# A nanobody against a DUF4232 domain-containing protein

The target is a DUF4232 domain-containing protein from Streptomycetaceae.

Target sequence: MGLRAAAVYVTNCGTSPRKVSGYPLTHVLDEDLNRVEVTVHQGSSITTGIDDPAPTTVELAPGQRATATLVWRNTVTDATVVATTGAFVEITPAKGAPPQLTPMMVDLGNTGKLDVTAWRRSAD

Starting nanobody sequence: EVQLVESGGGLVQAGGSLRLSCAASGSIGSIEAMGWYRQAPGKQRVVVASILDDGKTSYSNSVKGRFTISRDNAKNTVYLQMNSLKPEDTAVYYCWLYLENKTNYWGQGTQVTVSS

The two are predicted to dock like this:
């Protein structure tokens, strides 16, 4: 089947409440830290088995974190298109915020697509 | 609470070398990854180099072969040895770390200026 999912997080490490909303700006990087060409789709178009809420504003007290889920398939469907594998995911939590790099193998096959869910409060 | 302190920036002539250091202190726990970003004037902040807890390194194509990242796990310190510097390397360099608990921290940045 080739279905893959992984969580990403943003933590409020400050001393006052912070807000995140919408979807994380997401890029996949290879081992050379180049952006991998991938279409990032907001909301899960690949599966209905994950928590895929409508985008809202999530308020984070100090120490709280938000999470989003990345979903993709490791499928090779076109013999003429080279499979790609990311080594990192780069997440920008909000416009103007610094990006954060997450080491993560993202074995896209040759699908060229990655879904990301909206921010939601992490149980933690 | 985690603090990152960068050092080693400055002005250097093209072809020269600088070594950046970034020491992490506070309630750190386990550091999964460390690295360096840079932001040139008028540009977005971009990743330059990273090093994982197992020692695996990654470099952007613009610096590969000229820059070397390393870490001293006992001191929670990451280094960036920058050789063969070019004017295009002029930027504020930010160190960055990613903890096993999925939290990111950033330094305040150190200016590197490469004159021709």
């Amino acid at each position: 089947m080739g279905l893959r999912a992984a969580a990403v997080y943003v933590t409020n490490c400050g001393t006052s409440p912070r807000k995140v909303s919408g979807y994380p700006l997401t890029h996949v990087l290879d081992e050379d830290l180049n952006r991998v060409e991938v279409t990032v789709h907001q909301g899960s178009s690949i599966t209905t088995g994950i928590d895929d809420p409508a985008p809202t504003t999530v308020e984070l007290a100090p120490g709280q974190r938000a999470t989003a889920t990345l979903v993709w398939r490791n499928t090779v469907t076109d013999a003429t298109v080279v499979a790609t594998t990311g080594a990192f995911v780069e997440i920008t939590p909000a416009k103007g915020a610094p990006p954060q790099l997450t080491p993560m193998m993202v074995d896209l096959g040759n699908t060229g697509k990655l879904d990301v869910t909206a921010w939601r409060r992490s149980a933690d | 609470e985690v603090q990152l302190v960068e050092s080693g920036g400055g002005l250097v002539q093209a072809g020269g070398s600088l070594r950046l250091s970034c020491a992490a202190s506070g309630s750190i726990g386990s550091i999964e990854a460390m690295g360096w970003y840079r932001q040139a004037p008028g540009k977005q902040r971009v990743v330059v180099a990273s090093i994982l807890d197992d020692g695996k390194t990654s470099y952007s194509n613009s610096v590969k072969g000229r820059f070397t990242i390393s870490r001293d796990n006992a001191k929670n310190t990451v280094y960036l040895q920058m050789n063969s510097l070019k004017p295009e390397d002029t930027a504020v360099y930010y160190c960055w770390l990613y903890l096993e608990n999925k939290t990111n921290y950033w330094g305040q940045g150190t200016q590197v200026t490469v004159s021709s």

Nothing here rests on a binding experiment: structures and outcomes alike are computed predictions.

## CDR2 and its neighbors

What do S50I and Y59V, both in the binder's CDR2, do to the starting complex?

Prediction: They are predicted to stabilize it, giving a new best design so far. Ile50 keeps serine's contact with target Phe88 and also reaches target Leu101, as does binder Val47. Position 59 only grazes the target before and after, so added hydrophobic packing is a plausible cause, though the substitutions are not tested apart.

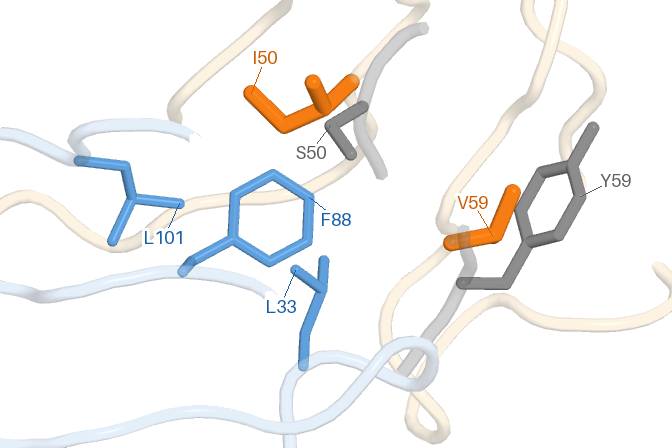
S50I and Y59V, with old side chains in gray, new ones in orange, and target Leu33, Phe88 and Leu101 in blue. Dashes in these pictures mark polar contacts in a single prediction; some don't hold up in repeat predictions, and the text doesn't count them.

What if A33I and S58A accompany the reversions I50S and V59Y?

Prediction: The set is computed to be strongly unfavorable and is dropped. Binder Ile33 gains contact with target Phe88, but Ser50 now scarcely reaches the target. Ala58 loses target Phe88 and, lacking a hydroxyl, the hydrogen bond to the backbone of target Glu31.

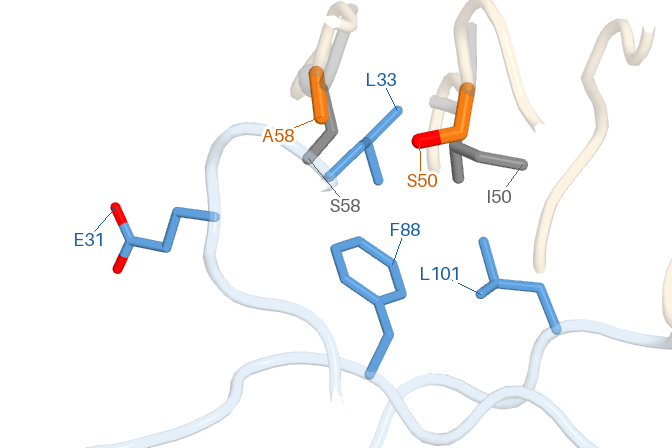
S58A and I50S beside target Glu31, Leu33, Phe88 and Leu101.

How does S58A fare with E32L in CDR1 as its only partner?

Prediction: This pair is predicted to destabilize the complex and is set aside. Binder position 32 loses only a glancing contact with target Pro103. Ala58 still rests against target Leu33 and Phe88, so its missing hydrogen bond to target Glu31 may be the larger cost.

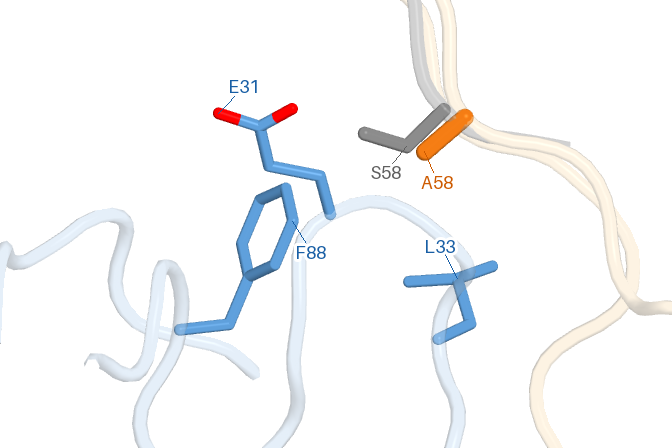
S58A beside target Glu31, Leu33 and Phe88.

## CDR2 and CDR3 together

What comes of placing a tyrosine in each loop, with S58Y and N104Y?

Prediction: The computed effect is favorable, and both join the best design so far. Tyr58 trades the hydrogen bond to target Glu31 for packing against it, while retaining target Leu33 and Phe88. Tyr104 keeps asparagine's contact with target Gln100, lies against target Leu101 and hydrogen-bonds to that leucine's backbone. A ring tipped with a hydroxyl plausibly suits such partly polar surfaces, though either substitution could supply the gain.

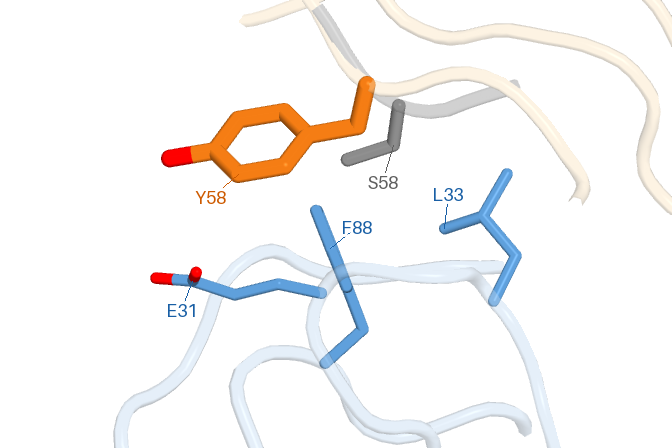
S58Y with target Glu31, Leu33 and Phe88.

How does the complex respond to I50F, Y98T, N101W and K102P?

Prediction: They are predicted to destabilize it, and none is kept. Phe50 reaches the same residues as isoleucine, while Thr98 lets go of target Thr102 and Pro103. Trp101 gains target Leu101 and Pro103 but gives up a backbone hydrogen bond to target Arg65, and binder Pro102 only brushes target Tyr9. The CDR3 losses may outweigh the new packing.

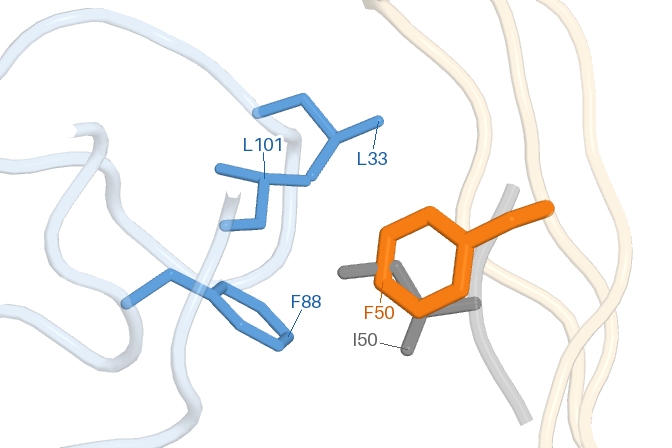
I50F among target Leu33, Phe88 and Leu101.

Within CDR2 alone, what follows from L52N and Y58L?

Prediction: The pair is computed to be unfavorable, so Leu52 and Tyr58 stay. Polar Asn52 loses leucine's contact with the nonpolar ring of target Pro103, and Leu58 no longer reaches target Glu31. Binder Ile50 also slips off target Leu33 and Leu101, suggesting looser packing across the loop.

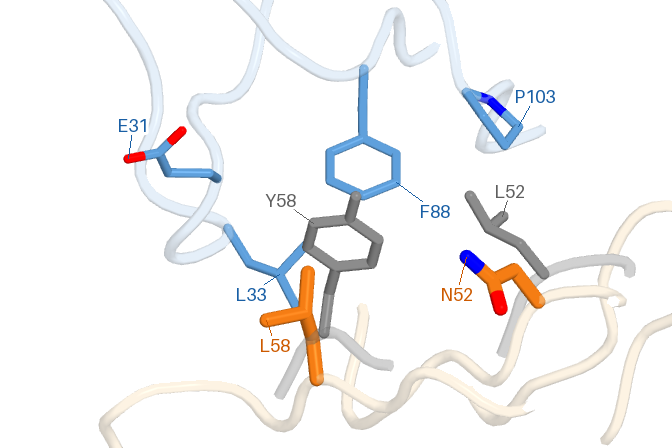
Y58L and L52N with target Glu31, Leu33, Phe88 and Pro103.

What happens when Y58R and V59L are combined with Y98K and Y104L?

Prediction: They are predicted to destabilize the complex greatly and are discarded. No reliable binding arrangement emerges, so new contacts cannot explain the result. The three tyrosines being replaced all lie against the target in the best design so far, and losing them together may remove too much support.

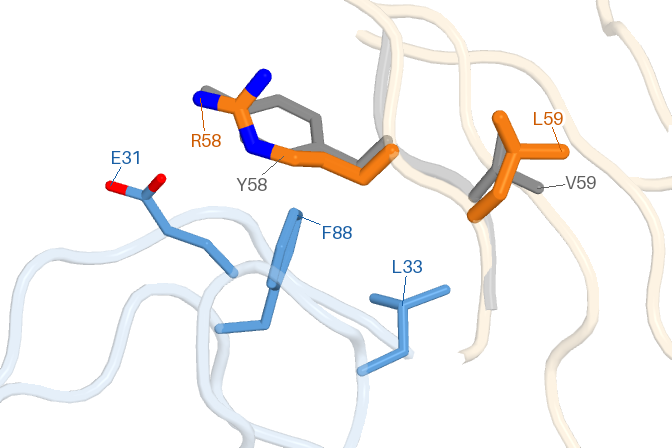
Y58R and V59L with target Glu31, Leu33 and Phe88.

## Along CDR3

What do the adjacent substitutions Y104M and Y105S contribute?

Prediction: Their computed effect is unfavorable, and both tyrosines remain. Met104 still touches target Gln100 and Leu101, but its side chain cannot donate the hydrogen bond to the latter's backbone. Little Ser105 loses target Cys13. A new salt bridge between binder Lys56 and target Glu31 apparently does not compensate.

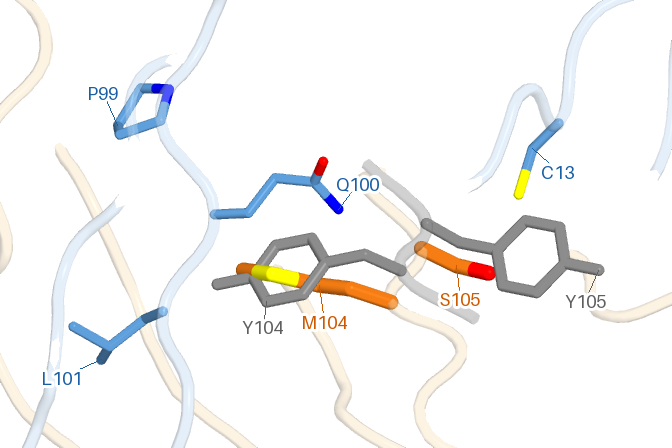
Y104M and Y105S near target Cys13, Pro99, Gln100 and Leu101.

Where does a trial of E32K, Y98K, T103V and Y105N lead?

Prediction: This combination is predicted to destabilize the complex and is left behind. Lys98 merely skims target Thr102 and Pro103, where the ring lay, and binder Lys32 and Asn105 make no lasting contact. Val103 shifts from target Thr11 to Cys13. Binder Lys102 also ends up near target Arg65, where like charges may repel.

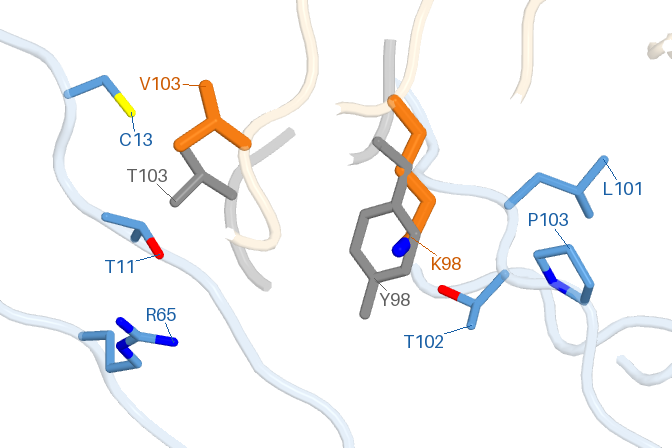
Y98K and T103V with target Thr11, Cys13, Arg65, Leu101, Thr102 and Pro103.

And how about W96Y together with T103K?

Prediction: Computed stability is about the same, so the best design so far stands. Tyr96 keeps tryptophan's contact with target Leu101 and adds target Gln100, while Lys103 spans target Thr11 and Cys13. Tyr96 also gains a hydrogen bond to the backbone of target Leu101 just as binder Tyr104 loses its own, so gains and losses may cancel.

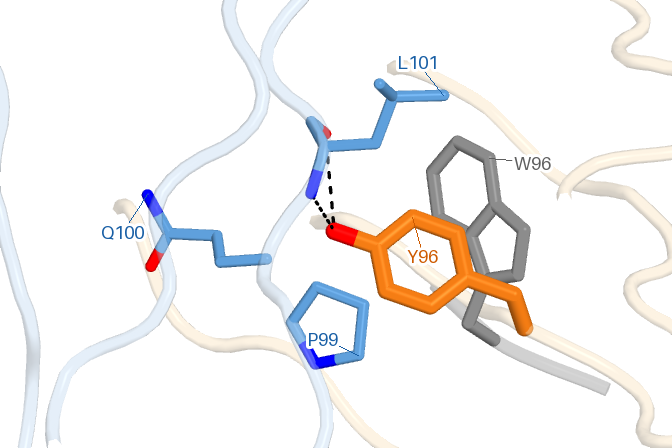
W96Y beside target Pro99, Gln100 and Leu101.

## Around binder positions 58 and 104

What is the effect of Y58I with Y104K?

Prediction: It is computed to be highly unfavorable, and neither is retained. The binder cannot be placed with confidence, leaving no contacts to interpret. Branched isoleucine may fit poorly where a flat ring lay, or lysine's charge may be costly beside target Leu101, but both ideas are conjecture.

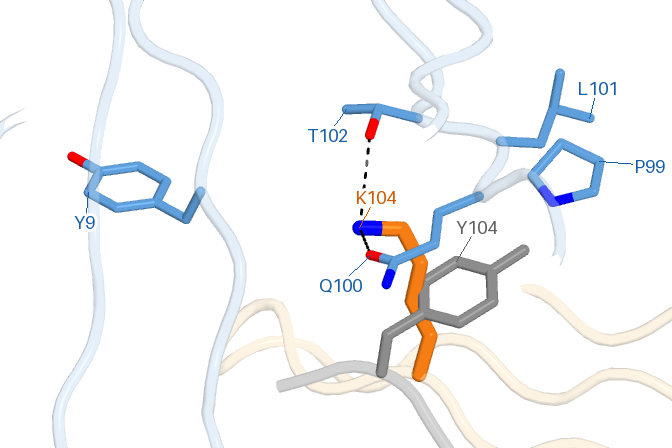
Y104K with target Tyr9, Pro99, Gln100, Leu101 and Thr102.

What if CDR3 takes Y98P, T103L, Y104N and Y105V at once?

Prediction: A large destabilization is predicted, and the set is rejected. The binder shifts, with Pro98 and Leu103 making backbone hydrogen bonds to target Leu101 and Thr11, respectively. Meanwhile Asn104 leaves target Gln100 and Leu101, Val105 loses target Cys13, and binder Asn101 loses its bond to target Arg65. The new bonds do not seem to repay the lost anchoring.

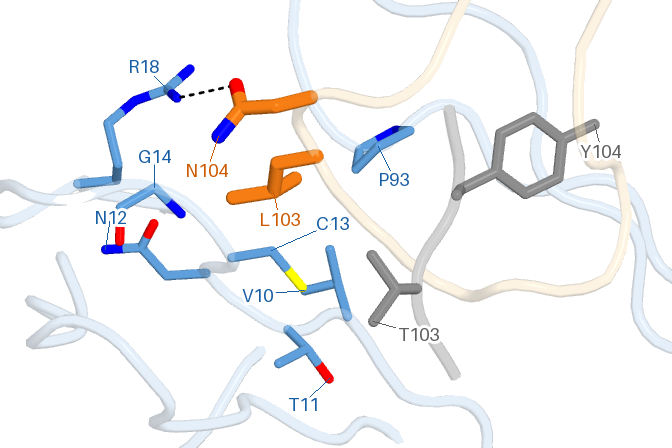
Y104N and T103L, with the old binder laid onto the new pose, near target Val10, Thr11, Asn12, Cys13 and Gly14.

How do G29S, D53N, Y58A and Y104T compare with the best design so far?

Prediction: They are computed to be unfavorable and go no further. Binder positions 29 and 53 have no stable hold on the target in either form, which points toward the lost rings. Ala58 retains only target Leu33, while Thr104 loses both the packing and the hydrogen bond at target Leu101.

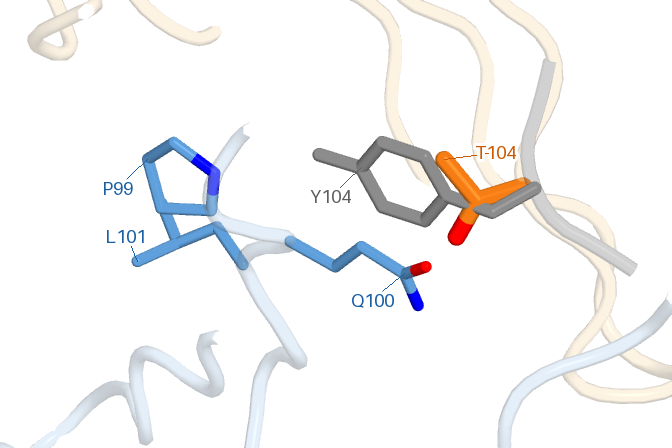
Y104T beside target Pro99, Gln100 and Leu101.

What results from L52V, Y58L, V59D and T103R?

Prediction: The set is computed to be roughly neutral and is not adopted. Val52 loosens its contact with target Pro103, Leu58 loses target Leu33, and Asp59 stays peripheral. In possible compensation, Arg103 adds target Cys13 and binder Lys56 forms a salt bridge with target Glu31. In this company, leucine at position 58 appears tolerable.

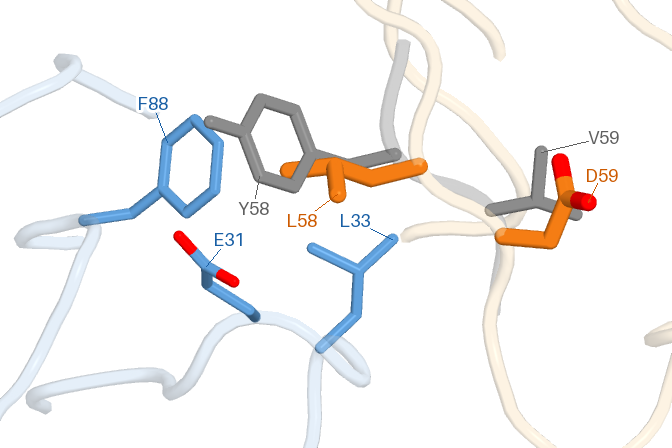
Y58L and V59D near target Glu31, Leu33 and Phe88.

## The loops facing the target's strands

What do E32K, I50S, W96D and K102H do as a group?

Prediction: They are predicted to stabilize the complex, and all four enter the best design so far. His102 keeps lysine's contact with target Tyr9 and adds a backbone hydrogen bond to target Thr11. Elsewhere, binder Leu52 gains target Phe88, binder Thr103 gains target Cys13, and binder Trp106 hydrogen-bonds to the backbone of target Pro99.

Yet Ser50 retains only target Phe88, Asp96 hardly meets target Leu101, and binder position 32 remains marginal. Better seating of CDR3 may outweigh the lost hydrophobic contact, but no single substitution can claim the credit.

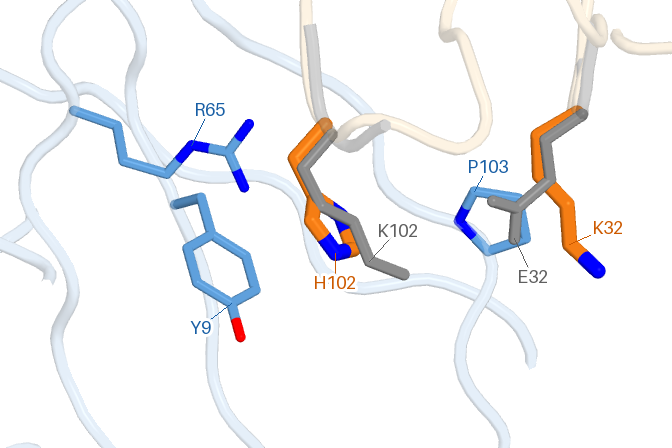
K102H and E32K with target Tyr9, Arg65 and Pro103.

On this background, how does Y58R fare alongside N101Y?

Prediction: The computed outcome is strongly unfavorable, and the pair is dropped. Tyr58's packing and Asn101's backbone bond to target Arg65 are at stake, but the modelled arrangement is too uncertain to show what becomes of them. Having acidic target Glu31 nearby is evidently no guarantee that an arginine will help.

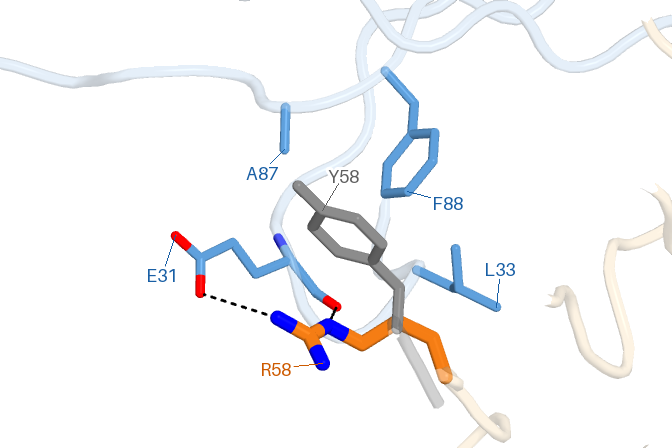
Y58R with target Glu31, Leu33, Ala87 and Phe88.

What changes with H102L and Y104T?

Prediction: These substitutions are predicted to destabilize the complex, so neither is carried forward. Leu102 still meets target Tyr9 but lacks the backbone hydrogen bond to target Thr11. Thr104 holds target Gln100 while losing its packing and hydrogen bond at target Leu101. Either loss could loosen CDR3.

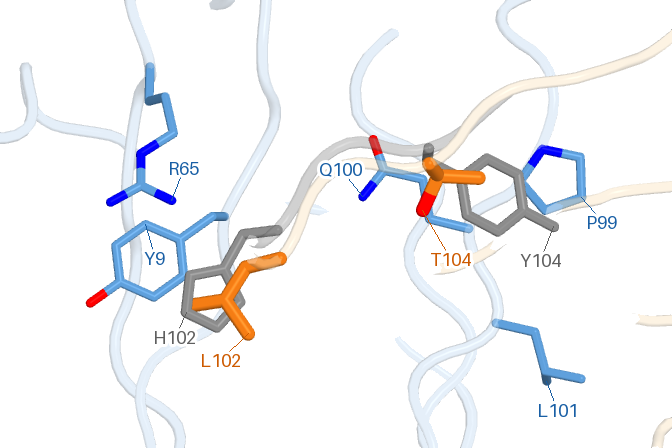
Y104T and H102L near target Tyr9, Arg65, Pro99, Gln100 and Leu101.

What does pairing S50W with Y104D bring?

Prediction: The pair is computed to be very unfavorable and is not kept. Trp50 reaches target Leu101 as well as Phe88, but Asp104 keeps only target Gln100. Hydrogen bonds from binder Tyr37 to target Glu90 and from binder Asn61 to target Asp32 also disappear. The lost tyrosine, the new charge or tryptophan's bulk could each contribute.

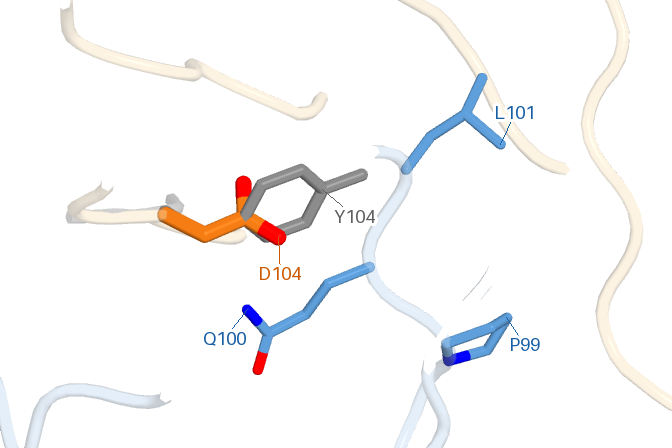
Y104D beside target Pro99, Gln100 and Leu101.

## The whole interface

The best design overall carries E32K, S58Y, Y59V, W96D, K102H and N104Y, with position 50 back at its original serine. It is predicted to form a far more stable complex than the starting nanobody, and its interface is modelled with confidence.

Final sequence: EVQLVESGGGLVQAGGSLRLSCAASGSIGSIKAMGWYRQAPGKQRVVVASILDDGKTYVSNSVKGRFTISRDNAKNTVYLQMNSLKPEDTAVYYCDLYLENHTYYWGQGTQVTVSS

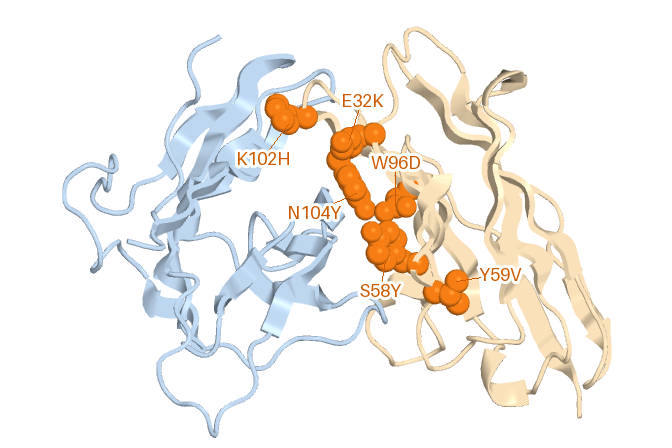
The final complex, with the target in pale blue, the binder in pale orange and side chains that differ from the start as orange spheres.

What, then, does this target want from a binder? In CDR3, the predictions favor Tyr104, which both packs against target Gln100 and Leu101 and hydrogen-bonds to the backbone there. Every trial replacing it is computed to be unfavorable, although none changes it alone. They also favor keeping Tyr98 on target Thr102 and Pro103, Tyr105 on target Cys13, and His102 beside target Tyr9 and Thr11.

In CDR2, the predictions favor a broad, uncharged side chain at position 58, preferably tyrosine, over target Glu31, Leu33 and Phe88, and a nonpolar one at position 52 near target Pro103. Binder positions 50 and 96 need not be bulky. The framework contributes too, with Tyr37 hydrogen-bonded to target Glu90, Lys64 paired with target Asp32, and Trp106 against target Pro98 and Pro99.

The predictions argue against alanine or arginine at binder position 58, short or charged residues at 104, and stripping several interface tyrosines at once. Above all, they favor aromatic packing supported by hydrogen bonds to the target's backbone.